# Designing a minibinder for a Lichenicola SCP2 sterol-binding domain-containing protein

Target sequence: MSETQEIIEAIKEKSQLLSTLGHRVRIDLKDAGSILIDATEPDVAVTEADEDTEAETIITLSSENMQKLLSGKLNAMWAYTLGQLKIEGSQGVALKLSSLLKD

Starting binder: MTERELRDIIRELVKAIFDEFEDELEELGFSEDERERYERRLEDFMLNVVLEHDPETEEEAFEVLEETFDEEFRDVVRAFFRARKRRRRRRQ

Predicted complex (target, then binder):
């Protein structure tokens, strides 16, 4: 299983919480693939994507830093501040997603 | 309230945050040489989040900051707001 697919599966484990996000977010993993989280419908979709997949908010970071976010070892606000995470679109949506994803 | 007024408040808050979390930031790879740059980045981030809510008063902006950001920052944000209210009363 690819690292991108491992991250997709970890995100899917939080699908019930993600239903409150209400937005489409694309995550671009610098060293791997892209992921689409579509929480615009009650059935949240977490699927493999590419850099052409449209989303209102795009979050770019390494797969290593994504794993740290998922495990609660990295805070998204600090990651952005230190340049470890890039946000295109809404900072508020990115923060909400990060909060929903952490253990 | 104006974007300039919000930025001034947030700039002071960011300094307080960096002072409070200095040890934690060091563990995350924080570089003292780039402190002003990191402060500006956090300032811009917090400002953009607050502006998305279009607050009319300083108190509304504080509520956005307290409700939107992670629980671990809540004490610093609250302490900052209380201290700022005391300074405003003395000046009035």
């Amino acid at each position: 299983m690819s690292e991108t697919q491992e991250i997709i599966e970890a995100i899917k484990e939080k699908s019930q919480l993600l239903s409150t996000l209400g937005h489409r977010v694309r995550i671009d993993l610098k060293d791997a693939g892209s992921i689409l989280i579509d929480a615009t419908e009650p059935d949240v979709a977490v699927t493999e994507a590419d850099e052409d997949t449209e989303a209102e908010t795009i979050i770019t970071l390494s797969s290593e830093n994504m794993q740290k976010l998922l495990s609660g070892k990295l805070n998204a606000m600090w990651a952005y501040t230190l340049g470890q995470l890039k946000i295109e679109g809404s900072q508020g949506v990115a923060l909400k997603l990060s909060s929903l994803l952490k253990d | 309230m104006t974007e300039r007024e919000l930025r001034d408040i947030i700039r002071e808050l960011v300094k307080a945050i960096f002072d409070e979390f200095e040890d934690e930031l060091e563990e995350l790879g924080f570089s003292e040489d780039e402190r002003e740059r990191y402060e500006r980045r956090l300032e811009d981030f917090m400002l953009n989040v607050v502006l998305e809510h279009d607050p009319e008063t300083e108190e509304e902006a504080f509520e956005v900051l307290e409700e939107t950001f992670d629980e671990e920052f809540r004490d610093v944000v609250r302490a900052f707001f209380r201290a700022r209210k005391r300074r405003r009363r003395r000046r009035q």

Every structure and outcome here is computed rather than measured, with effects drawn from comparing predicted interfaces.

## Lysine in place of Glu52, tryptophan in place of Glu72

Do these changes to the starting binder affect predicted binding at all? Yes, they weaken it greatly. Glu52, in helix 2, hydrogen-bonds to target Ser90, while Glu72, in helix 4, grazes target Asn75. The new design cannot be placed reliably, so contacts cannot tell us whether reversed charge or added bulk is responsible.

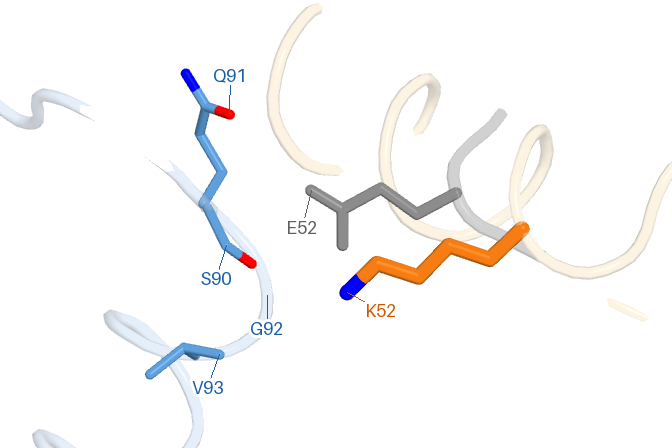
Lysine in place of Glu52, overlaid on the earlier pose near target Ser90 to Val93, with the old side chain gray, the new orange and the target blue. Dashes in these pictures mark polar contacts in a single prediction; the discussion ignores those that don't recur across predictions.

## Tyrosine in place of Phe30, lysine in place of Glu52

Is this design predicted to bind better, worse or the same? About the same, so the starting binder remains the current lead. Either ring at loop position 30 only brushes target Leu82. Lys52 gives up the Ser90 hydrogen bond, but the binder's Glu72 gains one to target Asn75, perhaps compensating. Lysine alone therefore seems unlikely to explain the previous loss.

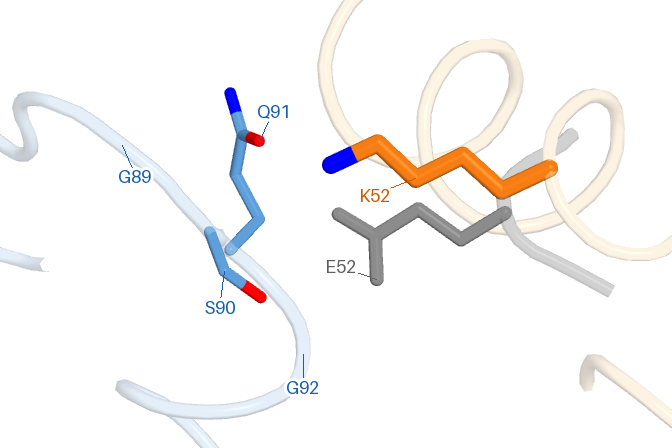
Lysine in place of Glu52, beside target Gly89 to Gly92.

## Leucine in place of Phe45, glutamine in place of Glu72

What does this pair do to predicted binding? It strengthens it, and both changes enter the current lead. In helix 2, Leu45 keeps phenylalanine's contacts with target Met77, Tyr80, Gln91 and Leu95, losing only Ile87. Uncharged Gln72 still grazes target Asn75 and now Trp78 too. A smaller hydrophobic side chain may settle more easily here, but neither change can claim the credit alone.

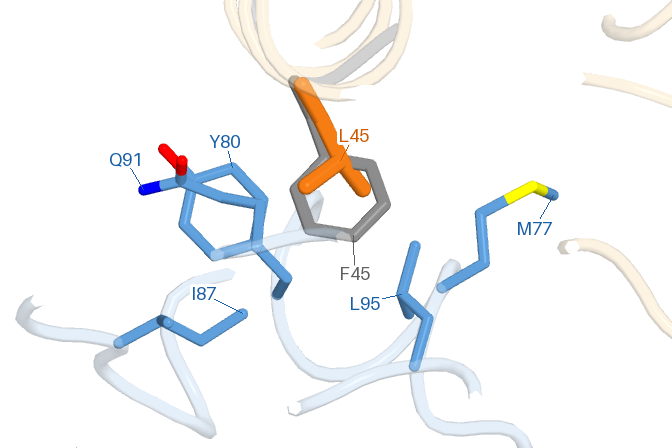
Leucine in place of Phe45, among target Met77, Tyr80, Ile87, Gln91 and Leu95.

## Methionine in place of Gln72, asparagine in place of Phe73

Will these helix 4 changes let the binder engage more strongly? No, less strongly, the prediction says. Phe73 lies against target Asn75, Met77 and Trp78, whereas Asn73 reaches only Met77, and Met72 just skims Trp78. A small polar amide is probably poor cover for this greasy patch.

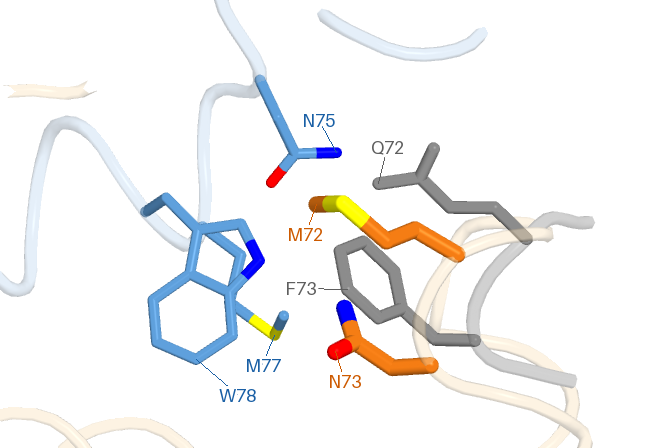
Asparagine in place of Phe73 and methionine in place of Gln72, near target Asn75, Met77 and Trp78.

## Valine in place of Leu25, methionine in place of Arg41

Does this pair make any difference? Yes, predicted binding weakens. Val25, in helix 1, still meets target Trp78, though the binder's Leu42 no longer does. In helix 2, Met41 rests on target Tyr80 and Thr81 as arginine did, but cannot donate its hydrogen bonds to their backbone, a plausible cost.

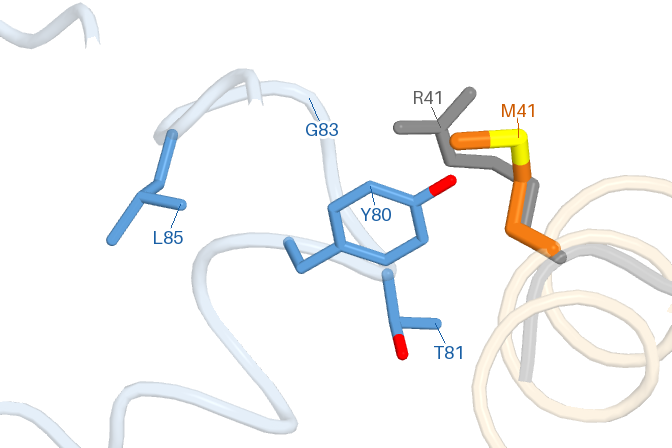
Methionine in place of Arg41, near target Tyr80, Thr81, Gly83 and Leu85.

## Asparagine in place of Arg41, arginine in place of Leu45

Better, worse or the same as the current lead? Far worse in the prediction, with no trustworthy pose. Asparagine is probably too short to reach the target backbone that Arg41 holds, and Arg45 would push a charge toward target Met77 and Leu95.

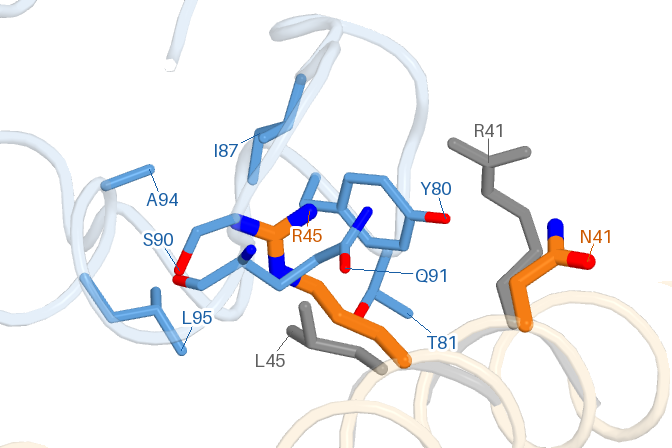
Arginine in place of Leu45 and asparagine in place of Arg41, overlaid on the earlier pose near target Tyr80, Thr81, Gln91 and Leu95.

## Alanine in place of Tyr38, histidine in place of Glu66

What happens to predicted binding here? It weakens sharply. Tyr38, in helix 2, covers target Thr81 and Leu82, while alanine reaches only Thr81. Despite new contacts elsewhere, the binder's Leu25 and Leu28 leave target Trp78, and Arg41 loses its bond to target Tyr80. Position 66, in helix 3, has no lasting target contact either way, making the missing ring the likelier cause.

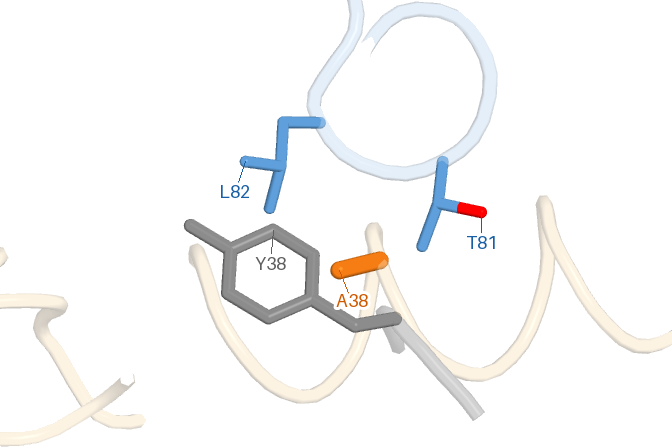
Alanine in place of Tyr38, beside target Thr81 and Leu82.

## Isoleucine in place of Leu42, leucine in place of Thr68

Will these changes give a stronger predicted grip? Yes, much stronger, and both join the current lead. In helix 2, Leu42 touched target Met77 and Trp78; Ile42 touches Trp78 and Thr81. In helix 3, Leu68 keeps threonine's contact with target Leu95, adds Met77, and hydrogen-bonds through its backbone to Asn75.

The binder's Phe30 now settles on target Trp78, Thr81 and Leu82, while its Phe18 and Phe21 leave Trp78 and its Phe69 leaves Leu95. The pair appears to reseat the binder with a better hydrophobic fit, though their shares cannot be separated.

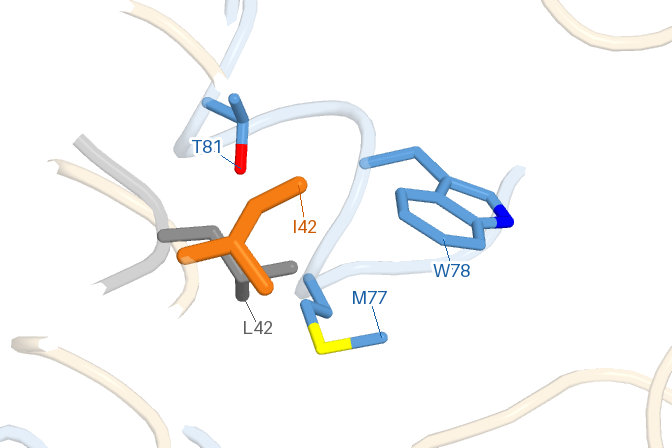
Isoleucine in place of Leu42, beside target Met77, Trp78 and Thr81.

## Leucine in place of Phe30, glycine in place of Asp70

Do these loop changes matter? Yes, predicted binding falls steeply. Leu30 keeps none of the ring's contacts, and Gly70 loses aspartate's light touch on target Asn75 and Trp78. The binder's Leu28 and Ile42 also leave Trp78. Leucine may lack the reach, and glycine may loosen its loop.

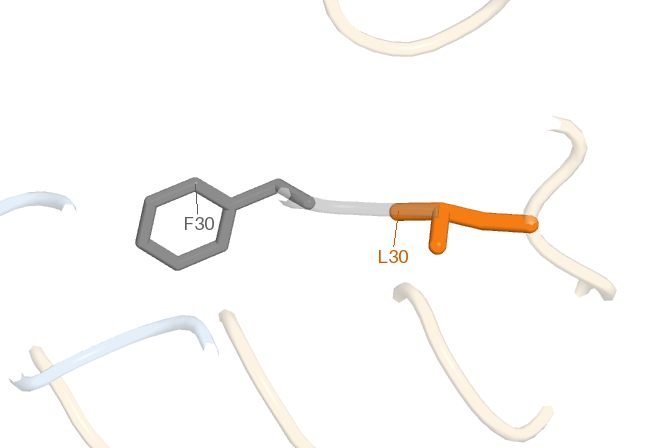
Leucine in place of Phe30, with the old binder overlaid on the new pose and no target residue near enough to draw.

## Alanine in place of Tyr38, tryptophan in place of Phe81

Is this design expected to be better, worse or unchanged? Far worse, and its placement is uncertain. The binder's Phe81, in helix 4, has no stable target contact, though a larger ring could disturb the fold. With Ala38 now in two poor designs, tyrosine's cover of target Thr81 and Leu82 looks important.

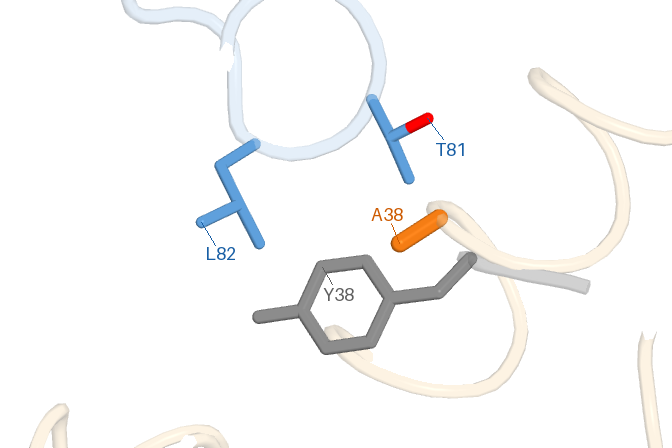
Alanine in place of Tyr38, next to target Thr81 and Leu82.

## Isoleucine in place of Val49, lysine in place of Glu52

What do these helix 2 changes do? They greatly weaken predicted binding, leaving no dependable pose. Val49 fits against target Gln91 and Gly92, where isoleucine may be crowded. Glu52 now hydrogen-bonds to both target Ser90 and the Gly92 backbone, so the lysine tolerated earlier may cost more in this lead.

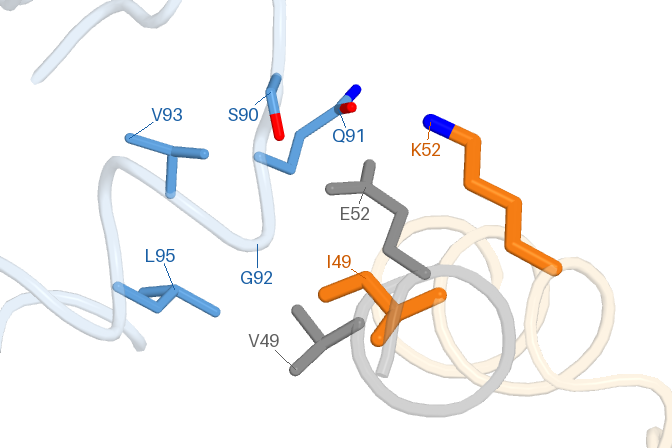
Isoleucine in place of Val49 and lysine in place of Glu52, near target Ser90 to Val93 and Leu95.

## Methionine in place of Ile17, leucine in place of Val49

Will this pair tighten the modelled hold? No, it loosens it greatly. Met17, in helix 1, turns a glancing contact with target Trp78 into a firm one, but Leu49 leaves target Gln91 and merely brushes Gly92 and Leu95. The binder's Phe30 loses its whole patch, even as Asp70 gains a salt bridge to target Lys102. Either new side chain might be tilting the binder.

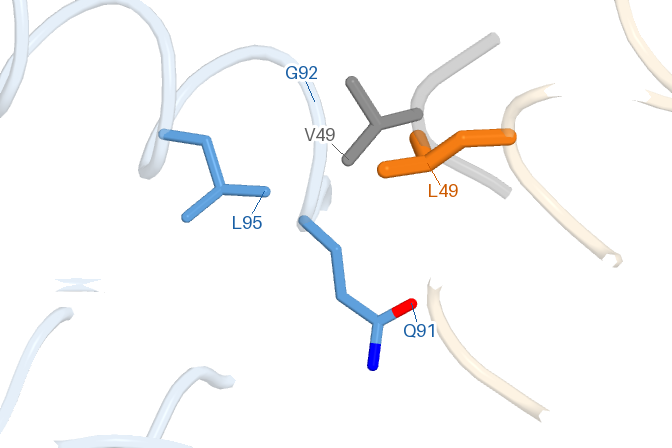
Leucine in place of Val49, near target Gln91, Gly92 and Leu95.

## Lysine in place of Phe73, isoleucine in place of Arg74

Do these helix 4 changes alter predicted binding? Yes, it becomes much weaker. Ile74 removes a positive charge near target Lys102 and meets Trp78, but Lys73 abandons Trp78 and brings its own charge near Lys102. The binder's Phe30 also slips off Trp78 and Thr81. Again, a polar residue at 73 seems a poor exchange.

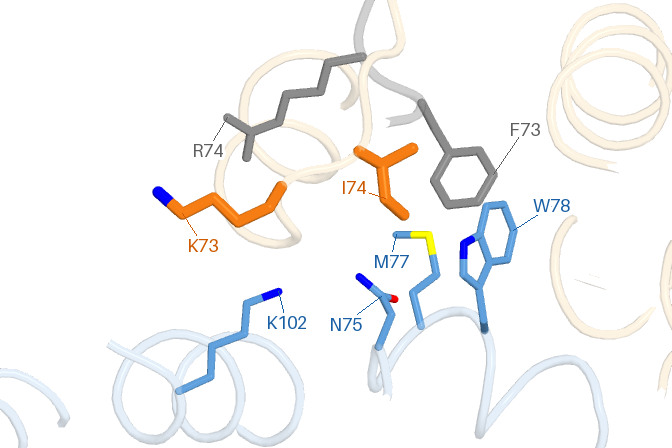
Isoleucine in place of Arg74 and lysine in place of Phe73, with the old binder overlaid on the new pose near target Asn75, Met77, Trp78 and Lys102.

## Tyrosine in place of Phe30, valine in place of Ile42

Better, worse or level with the current lead? Far worse, as modelled. Tyr30 only grazes target Leu82, and the shorter Val42 keeps Thr81 but loses Trp78. The binder's Leu45 and Met46 leave target Met77, and Leu68 loses its bond to Asn75. Tyrosine seemed harmless when position 30 was peripheral, but its hydroxyl may not suit the closer fit.

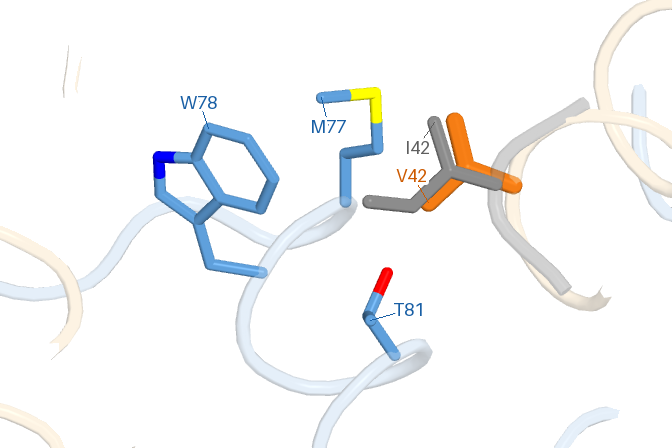
Valine in place of Ile42, beside target Met77, Trp78 and Thr81.

## Aspartate in place of Met46, leucine in place of Val49

What becomes of predicted binding now? It drops heavily, and no reliable pose emerges. Met46, in helix 2, rests on target Met77, where aspartate would probably bury an unpaired charge. Leu49 may add crowding near target Gly92.

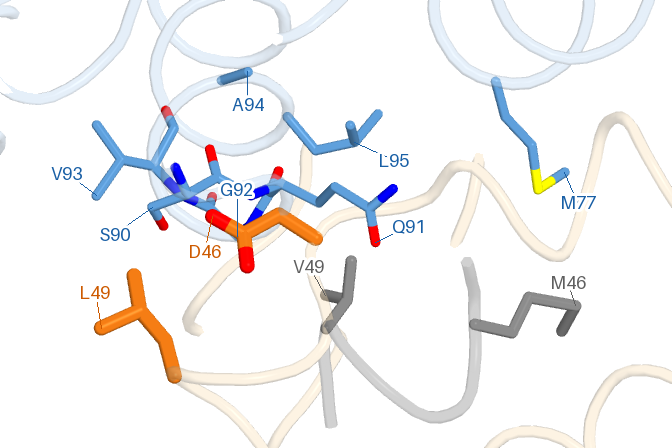
Leucine in place of Val49 and aspartate in place of Met46, overlaid on the earlier pose near target Met77 and Ser90 to Leu95.

## Valine in place of Ile42, isoleucine in place of Phe73

Will these smaller hydrophobic residues engage more strongly? No, far less strongly in the prediction. Both lose target Trp78, with Val42 retaining Thr81 and Ile73 moving to Met77. The binder's Leu45, Met46 and Leu68 suffer the same losses as in the earlier Val42 design, which suggests that isoleucine's extra carbon at 42 helps seat the interface.

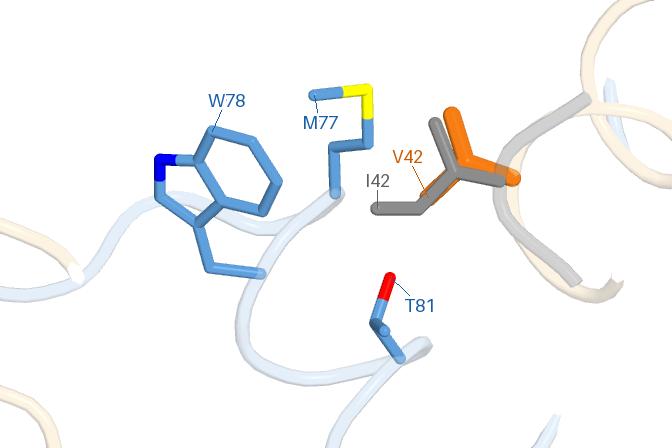
Valine in place of Ile42, near target Met77, Trp78 and Thr81.

## Glycine in place of Glu52, tyrosine in place of Phe69

Does this pair have any effect? Yes, predicted binding weakens so much that the pose is unresolved. Glycine removes the side chain that bonds to target Ser90 and Gly92, and may destabilize helix 2. Phe69, in a loop, lies on target Met77 and Trp78, where a hydroxyl could be unwelcome.

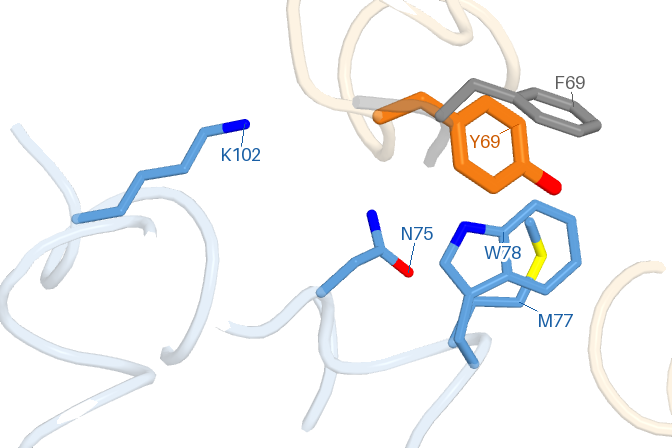
Tyrosine in place of Phe69, overlaid on the earlier pose near target Asn75, Met77, Trp78 and Lys102.

## Leucine in place of Phe30, isoleucine in place of Val49

Is this design predicted to be better, worse or the same? Far worse, with no credible pose to inspect. It removes the ring over target Trp78, Thr81 and Leu82 and adds bulk beside Gly92. Both changes appeared in poor designs before, so either could be responsible.

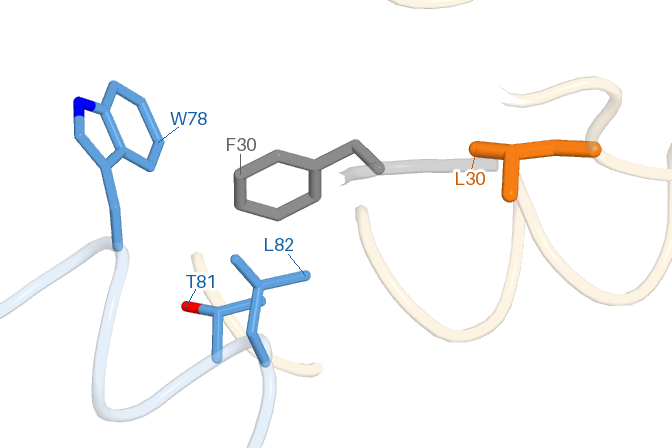
Leucine in place of Phe30, overlaid on the earlier pose near target Trp78, Thr81 and Leu82.

## What this target wants

The best design carries Ile42, Leu45, Leu68 and Gln72. Its modelled interface is confident, and it is predicted to bind far better than the starting binder.

Final sequence: MTERELRDIIRELVKAIFDEFEDELEELGFSEDERERYERRIEDLMLNVVLEHDPETEEEAFEVLEELFDEQFRDVVRAFFRARKRRRRRRQ

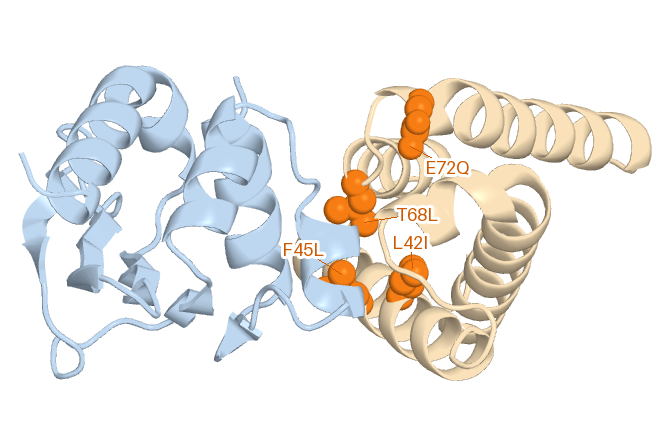
The final complex, with the target pale blue, the binder pale orange and side chains that differ from the start as orange spheres.

The predictions favor closely fitted hydrophobic cover for target Met77, Trp78, Thr81, Leu82 and Leu95. The binder supplies it with aromatic rings at 30, 38, 69 and 73, isoleucine at 42, methionine at 46, and leucines at 25, 28, 45 and 68, with a compact valine at 49 against target Gly92. Polar anchors complete the site: Arg41 bonds to the backbone of target Tyr80 and Thr81, Asn48 to Gln91, Glu52 to Ser90 and Gly92, and the Leu68 backbone to Asn75.

Because the changes came in pairs, individual preferences remain inferences. Still, the predictions argue against charges at binder positions 45, 46 and 73, smaller side chains at 30, 38 and 42, larger ones at 49, and giving up the hydrogen bonds of Arg41. They favor keeping the whole hydrophobic patch seated over gaining a stray contact at its edge.